# Nanobody contacts on an Amycolatopsis anti-sigma factor antagonist

The target is an anti-sigma factor antagonist from Amycolatopsis, possibly a single domain of the protein. Its site spans helices and adjoining loops, with a largely hydrophobic surface and several charged residues.

Target sequence: MNTPFPAVSVPAELTITTTDHEGARVLTPVGDLDAATAHVFAEALTDAVELGRPVVADLSRVEFLGCAGIRALFTAHDRAVSFTVVCDGARSLRRCLDVTGASAMVAVHPTLSRALAAAVAS

Starting nanobody (VHH): QVQLQESGGGLVQPGGSLRLSCAASGRISSNAFWSWFRQAPGKEREFVAVAGWIDPYIFYADSVQGRFTVSRDDAKNTVYLQMNSLKPEDTAVYYCAILQFDEGEDFAIYWGQGTQVTVSS

This is the structural model for those sequences.
Amino acid sequence: MNTPFPAVSVPAELTITTTDHEGARVLTPVGDLDAATAHVFAEALTDAVELGRPVVADLSRVEFLGCAGIRALFTAHDRAVSFTVVCDGARSLRRCLDVTGASAMVAVHPTLSRALAAAVAS
Amino acid sequence: QVQLQESGGGLVQPGGSLRLSCAASGRISSNAFWSWFRQAPGKEREFVAVAGWIDPYIFYADSVQGRFTVSRDDAKNTVYLQMNSLKPEDTAVYYCAILQFDEGEDFAIYWGQGTQVTVSS
């Protein structure tokens, strides 16, 4: 007979807020962008880039960024009319973007206001 | 735990070629990124190229695109940077770096000690 085991819950690892600001679509993921969650972020980015407007990914509240999350950023970059990323230079996450080459391929700004200014200017 | 050693630097005339090697000791995660950076005197370290181990994740800085090629030898735990059509502005100390994700939710970045490349007549 089935002996019930306590459910092992994994905390919700990712929530994405989507807002519009100055003609740009801003996605703000909160949590981890890893193999288990990156598809949620990738789908949200796909929806955003299909609007044909500038897209900003605000990583200010991302706690972990793995390979799958980085690929989602590159896919958005390839497909978007304009794609910029927010990541403060003091964060360890910024070094991840640097070493993987992401910051060389995608425009990365330290604040949302700078990313928005760059996104709408182009 | 991961130690990197670059080699293959030297003095070369403009238009020449060099091949840099970066050998890693220790365990390299299957999702690691292997990168080359360089630092010229008085300048900040800049990205040159990156290769991933699992997917063909290969990118180059605009300044080296078409002239440099990154490749890897998994059996030797080594990555290479083939540098062709070298210019004086390629003069720098070249560093390799590995970013890999541990089994937790964190990452580690390891840097080599660097190898000098000098392009001069």

All structures are computed, and every effect on binding is a judgment drawn from a model's assessment of the interface, not a measurement. Numbering is sequential along each chain and follows no antibody scheme. Each variant is made from the baseline, the best design up to that point.

## The acidic loop and the helical face

Variant 1 is G52F/E105K. Binder Gly52 in CDR2 has no stable contact, while Glu105 in CDR3 rests on target Phe64, near the like charges of Asp32 and Asp34. In the presence of these mutations, predicted binding appears enhanced, and the variant becomes the baseline. Phe52 lies against target Cys67 and Arg71, and Lys105 forms salt bridges with both aspartates. Added packing and relief of repulsion may each contribute.

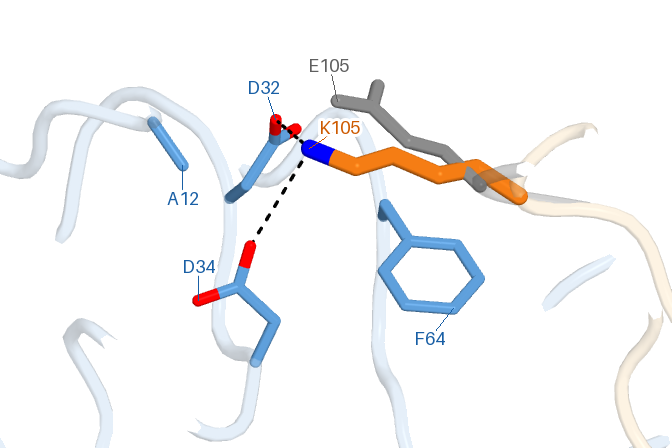
E105K beside target Asp32, Asp34 and Phe64, with the old side chain gray, the new one orange and target residues blue. These views use one predicted model apiece and draw its polar contacts as dashes; the text counts only contacts that most of the models share.

Variant 2 is Y57F/L99V/I109D. Binder Tyr57 contacts target Phe74 and Met105, Leu99 contacts target Cys96 and Val99, and Ile109 contacts target Arg95 and Val99. In terms of predicted binding, the variant is a step backward from the baseline and is dropped. Phe57 shifts to target Arg71, Asp109 pairs with target Arg95, and the new valine meets target Val99 and Thr100 but not Cys96. Lost packing may outweigh the new salt bridge.

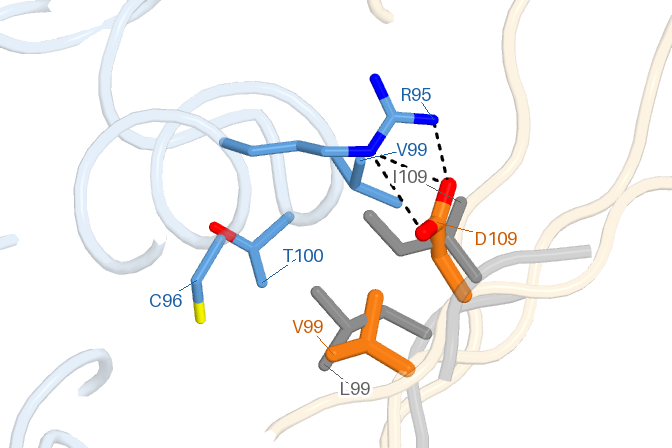
L99V/I109D with target Arg95, Cys96, Val99 and Thr100.

Variant 3, Y57F/D106G/I109D, repeats the mutations at binder Tyr57 and Ile109 and replaces Asp106 in CDR3, which grazes target Phe64. Once it is adopted, the binder is predicted to bind more tightly, and all three mutations carry forward. Phe57 reaches target Arg71 and Phe74, Asp109 again pairs with target Arg95, and Gly106 has no stable contact. The contrast with variant 2 suggests a benefit from keeping Leu99, introducing Gly106, or both.

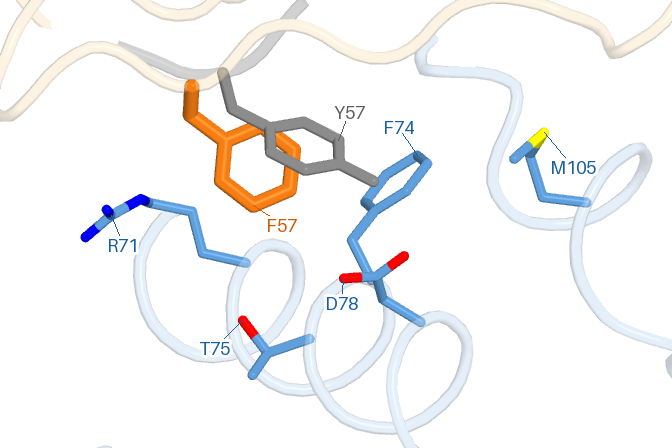
Y57F with target Arg71, Phe74 and Met105.

Variant 4 is S35N/F59V/F101S/K105Y. Binder Ser35 in CDR1 hydrogen-bonds to the backbone of target Val99, and Phe59 in CDR2 covers target Phe74, Asp78 and Met105. In CDR3, Phe101 lies across target residues Phe64 through Cys67, Ile70 and Cys96, while Lys105 pairs with the target's loop aspartates. Once these mutations are made, the binder is expected to grip far more loosely than the baseline, which is retained. Asn35 and Ser101 only brush the target, Val59 keeps just target Phe74, and Tyr105 disengages. Packing and polar bonds disappear together, so no single loss can be blamed.

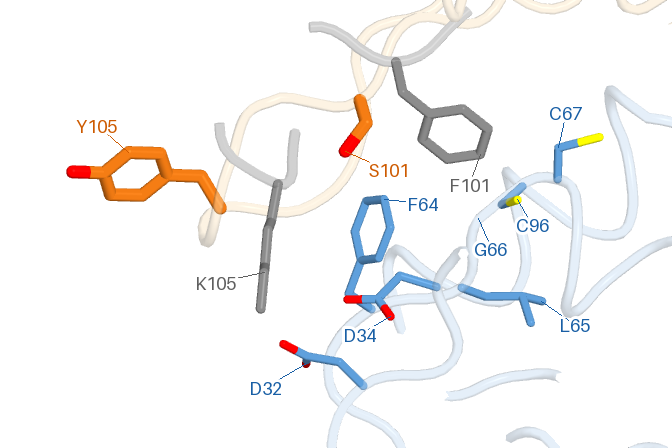
F101S/K105Y with target Asp32, Asp34, Phe64, Cys67 and Cys96.

## The surface around target Cys96 and Thr100

Variant 5 is W53S/L99V. Binder Trp53 in CDR2 has no lasting contact, whereas Leu99 touches target Cys96, Val99 and Thr100. In the presence of this pair, modelled binding appears diminished, and the baseline stands. Ser53 also stays clear of the target, and the valine again misses target Cys96. Its shorter reach is a plausible cause in this background, although Trp53 could support CDR2 indirectly.

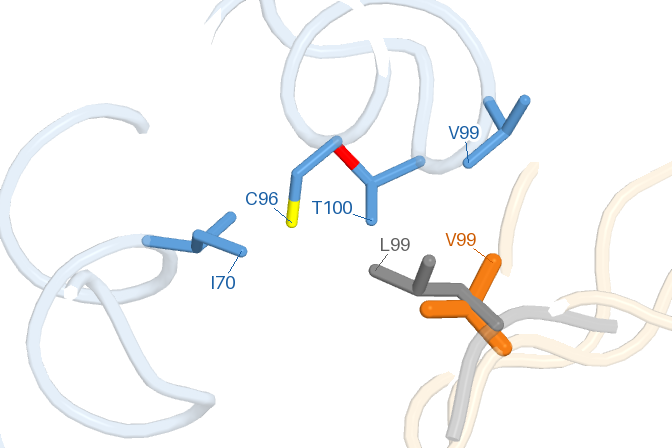
L99V among target Ile70, Cys96, Val99 and Thr100.

Variant 6 is L99V/G104D/K105R, all in CDR3. Binder Leu99 sits as before, Gly104 has no stable contact, and Lys105 bridges to target Asp32 and Asp34. In terms of computed binding, this is a step backward, and it is not kept. The valine loses target Cys96, Arg105 pairs only with target Asp32, and binder Ser35 loses its hydrogen bond. These losses may add up, while Asp104 supplies no compensating contact.

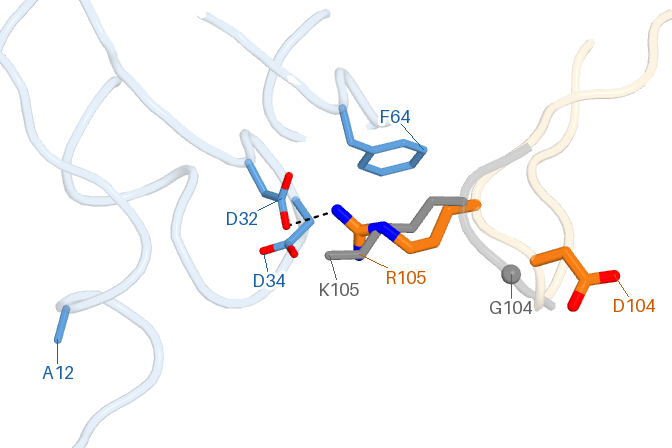
G104D/K105R near target Asp32, Asp34 and Phe64.

Variant 7 is D55S/F59L/A97L/F107M. In CDR2, binder Asp55 makes a backbone hydrogen bond with target Arg71, and Phe59 covers target Phe74, Asp78 and Met105. In CDR3, Ala97 grazes target Val99, and Phe107 rests on target Ser92, Arg95 and Cys96. With this set in place, the binder is predicted to bind much more loosely, so the baseline remains. Ser55 still bonds to target Arg71 and Leu97 meets target Val99, but Leu59 keeps only target Phe74 and Met107 only target Cys96. The aliphatic replacements probably cover less surface than the rings.

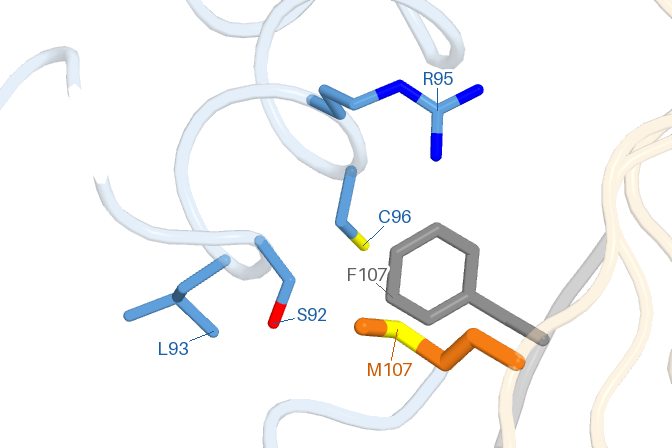
F107M with target Ser92, Leu93, Arg95 and Cys96.

## The surface around target Cys67 and Ile70

Variant 8 is F33Y/F57E/K105R/F107E. Binder Phe33 in CDR1 contacts target Cys67, Ile70 and Thr100, and Phe57 contacts target Arg71 and Phe74. Binder Lys105 and Phe107 sit as already described. Once these mutations are made, the binder is expected to grip far more loosely, and the variant is discarded. Tyr33 adds hydrogen bonds to the target backbone at Gly66 and Cys67, Glu57 and Glu107 pair with target Arg71 and Arg95 respectively, and Arg105 disengages. The new polar bonds apparently do not repay the lost contacts and the cost of stripping water from polar groups.

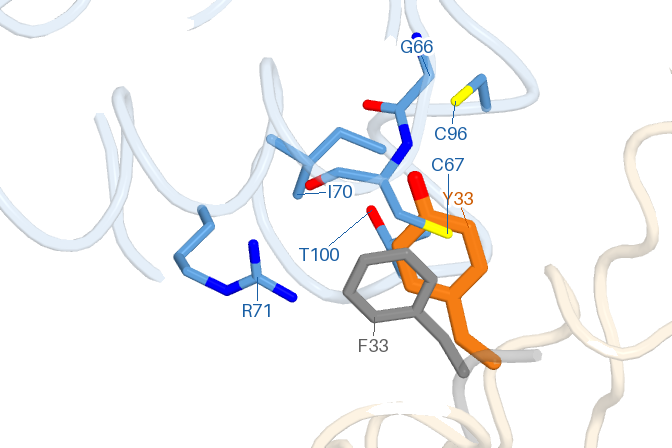
F33Y with target Gly66, Cys67, Ile70 and Thr100.

Variant 9 is A32H/F33L/L99V. Binder Ala32 in CDR1 has no stable contact, Phe33 touches target Cys67, Ile70 and Thr100, and Leu99 touches target Cys96, Val99 and Thr100. In the presence of these mutations, predicted binding appears enhanced, giving a new baseline. His32 grazes target Cys67, Leu33 gives up target Ile70, and the valine again gives up target Cys96. Binder Lys105 also loses its salt bridges. However, binder Phe52 gains target Ile70 and Phe74, and framework Phe47 also reaches Phe74. Repacking around the smaller Leu33 may offset the losses, which would make the effect of L99V dependent on its neighbors.

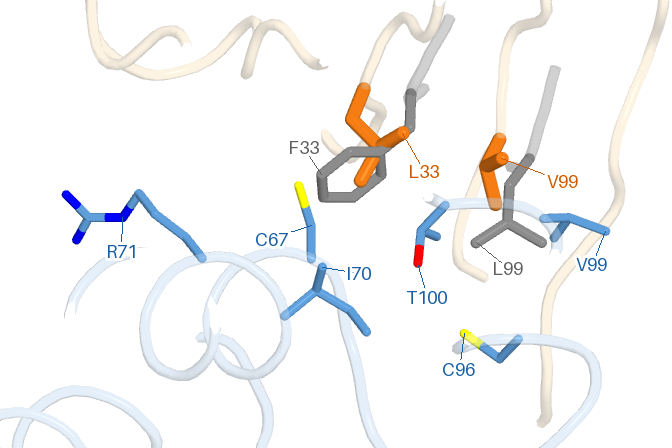
F33L/L99V with target Cys67, Ile70, Cys96, Val99 and Thr100.

Variant 10 is H32V/L33N/E103W/G104F. Binder His32 grazes target Cys67, and Leu33 rests on target Cys67 and Thr100. In CDR3, Glu103 bonds to the backbone of target Ala35 near the like charge of Asp34, and Gly104 brushes target Asp32 and Phe64. In terms of predicted binding, the variant is a large step backward and is dropped. Val32 and Asn33 make only marginal contact, and neither new aromatic residue engages. A polar amide probably suits the nonpolar surface poorly, though the lost Glu103 bond may also matter.

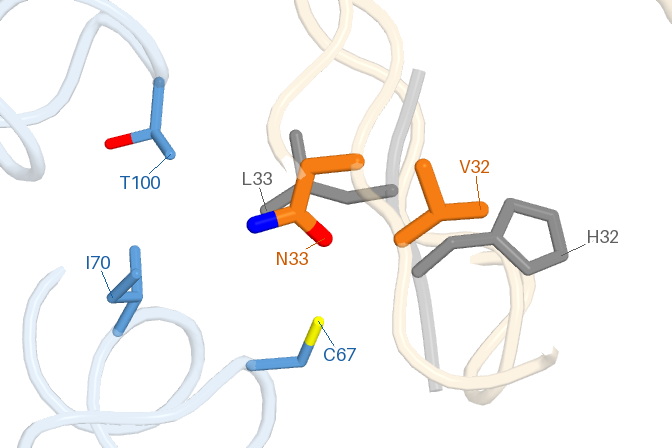
H32V/L33N with target Cys67, Ile70 and Thr100.

## The flanks at target Arg71 and Phe64

Variant 11 is N31D/I54R/P56G/F57Y. Binder Asn31 in CDR1 brushes target Cys67. In CDR2, Ile54 and Pro56 lack stable contacts, and Phe57 leans on target Arg71. Once this variant is adopted, the binder is predicted to bind more tightly, and it becomes the baseline. Asp31 settles against target Cys67, Arg54 grazes target Ala35, Gly56 remains free, and Tyr57 keeps target Arg71. Binder Phe59 and Phe101 gain target Arg71 and Ile70 respectively, so the benefit may come from better seating of existing rings.

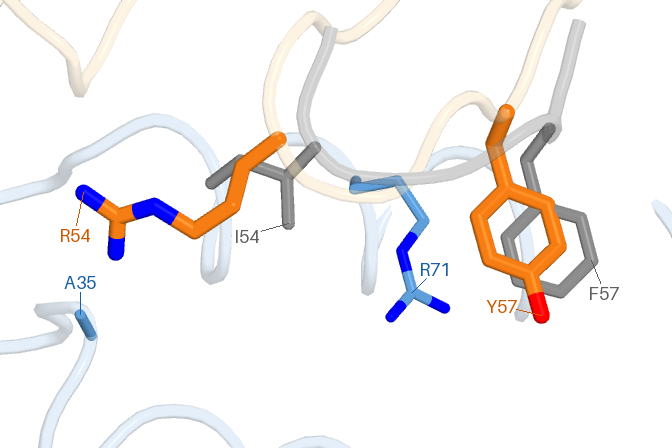
I54R/F57Y with target Ala35 and Arg71.

Variant 12 is F52S/R54K/F101R. Binder Phe52 covers target Cys67, Ile70, Arg71 and Phe74, Arg54 grazes target Ala35, and Phe101 spans target Phe64 through Cys67, Ile70 and Cys96. Once these mutations are made, the modelled grip is far looser than that of the baseline, which stays. The binder shifts position, Ser52 keeps only target Cys67, and Lys54 has no stable contact. Arg101 retains target Phe64 and pairs with target Asp32 and Asp34, but these salt bridges seem a poor substitute for broad aromatic packing.

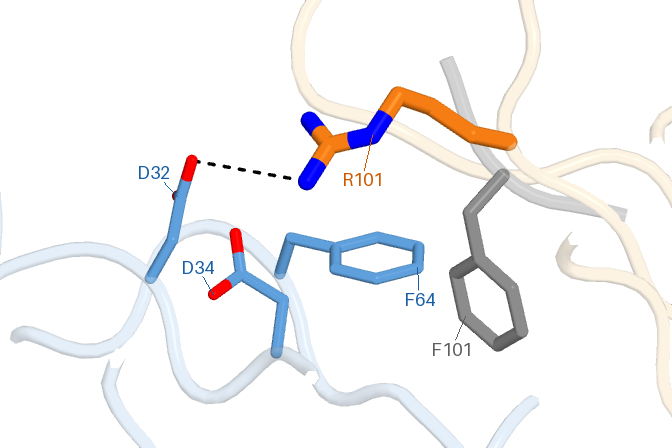
F101R near target Asp32, Asp34 and Phe64, with the old binder laid onto the new pose.

Variant 13 is L33F/F101N/G104K. Binder Leu33 touches target Cys67 and Thr100, Phe101 holds the same broad patch, and Gly104 brushes target Phe64. In the presence of these mutations, computed binding appears greatly diminished, and none is kept. Phe33 regains target Ile70 and Lys104 stays unengaged. Asn101 is left with target Phe64 and a hydrogen bond to the backbone of target Leu65. Loss of the Phe101 ring is the likeliest cause, although it is not tested alone.

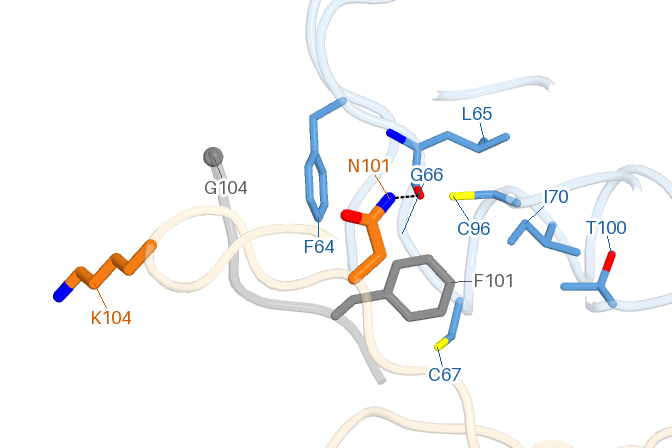
F101N/G104K with target Phe64, Leu65, Cys67, Ile70 and Cys96.

## The helical surface from target Phe74 to Arg95

Variant 14 is L33D/R54P/F59L. Binder Leu33 contacts target Cys67 and Thr100, Arg54 grazes target Ala35, and Phe59 lies along target Arg71, Phe74, Thr75 and Asp78. In terms of predicted binding, this is a large step backward, and the baseline holds. No reliable bound arrangement emerges, so contacts cannot explain the result. A charge facing nonpolar surface, a proline constraining CDR2 and a missing ring are all possible causes.

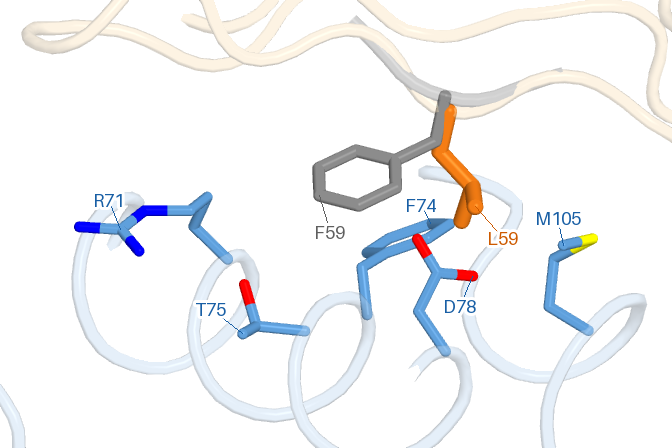
F59L near target Arg71, Phe74, Thr75 and Asp78, with the variant laid onto the earlier design's pose.

Variant 15 is Y57R/F59P/D109S. Binder Tyr57 leans on target Arg71, Phe59 lies along the same helix, and Asp109 pairs with target Arg95 while touching target Val99. With these mutations in place, the binder is predicted to bind more loosely, and they are dropped. Arg57 forms a salt bridge with target Asp78, but Pro59 keeps only target Phe74 and Ser109 only target Val99. Exchanging one charge pair for another probably leaves the lost packing uncompensated.

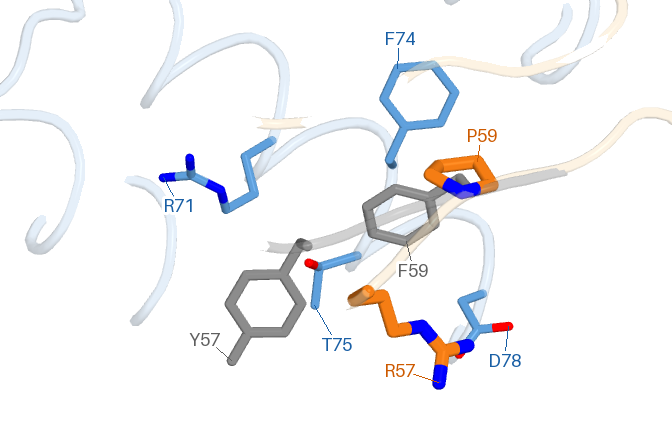
Y57R/F59P with target Arg71, Phe74, Thr75 and Asp78.

Variant 16 is Y57R/F101A/F107Y/D109S. Binder Tyr57 and Asp109 engage target Arg71 and Arg95 respectively, Phe101 covers the patch around target Phe64, and Phe107 rests on target Arg95, Cys96 and Val99. Once these mutations are made, the binder is expected to grip far more loosely, leaving the baseline unchanged. Ala101 keeps only target Phe64, Arg57 lies against like-charged target Arg71, and Ser109 loses the salt bridge. Tyr107 moves to target Phe64 and Leu65, apparently filling only part of the vacated space.

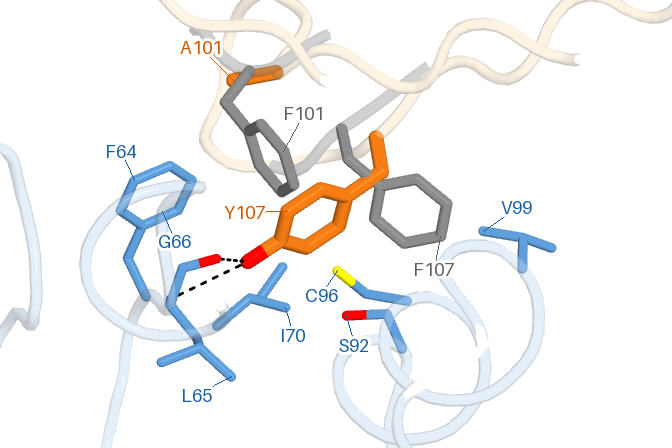
F101A/F107Y with target Phe64, Leu65, Ile70 and Cys96.

## The whole interface

The best design is variant 11, whose predicted binding is far better than that of the starting nanobody. It carries N31D/A32H/F33L/G52F/I54R/P56G/L99V/E105K/D106G/I109D, with position 57 back at tyrosine, and its interface is modelled with confidence.

Final sequence: QVQLQESGGGLVQPGGSLRLSCAASGRISSDHLWSWFRQAPGKEREFVAVAFWRDGYIFYADSVQGRFTVSRDDAKNTVYLQMNSLKPEDTAVYYCAIVQFDEGKGFADYWGQGTQVTVSS

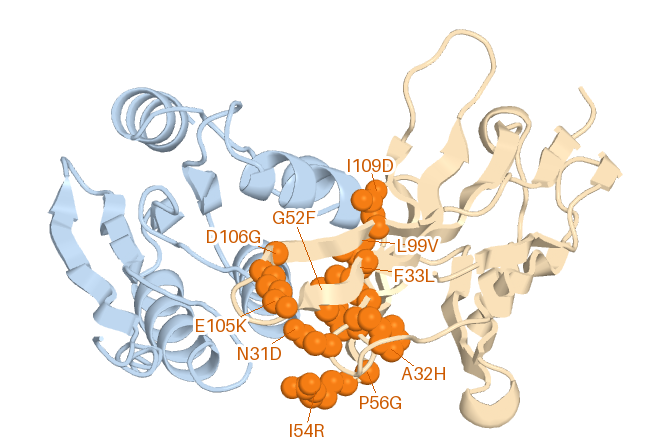
The final complex, with the target pale blue, the binder pale orange and side chains that differ from the start as orange spheres.

The predictions favor broad aromatic coverage of this target. Binder Phe101 spans the target's Phe64 loop and neighboring helices, Phe52 and Phe59 line the helix bearing target Phe74, and Phe107 covers target Arg95 and Cys96. Every variant that removes one of these rings fares worse, although always alongside other mutations. Framework Phe37, Phe47 and Trp111 extend the nonpolar contact.

Binder positions 33 and 99 suit hydrophobic side chains, with valine at 99 favored only in the company of His32 and Leu33. In the best design, polar contacts supplement this packing: binder Ser35 bonds to the backbone of target Val99, and binder Asp55 and Asp109 pair with target Arg71 and Arg95. Lysine at binder position 105 avoids repulsion from the target's acidic loop, though its salt bridges do not always persist.

The predictions disfavor designs that put polar or charged residues at binder position 33, shrink the interface phenylalanines, or trade those rings for salt bridges and hydrogen bonds.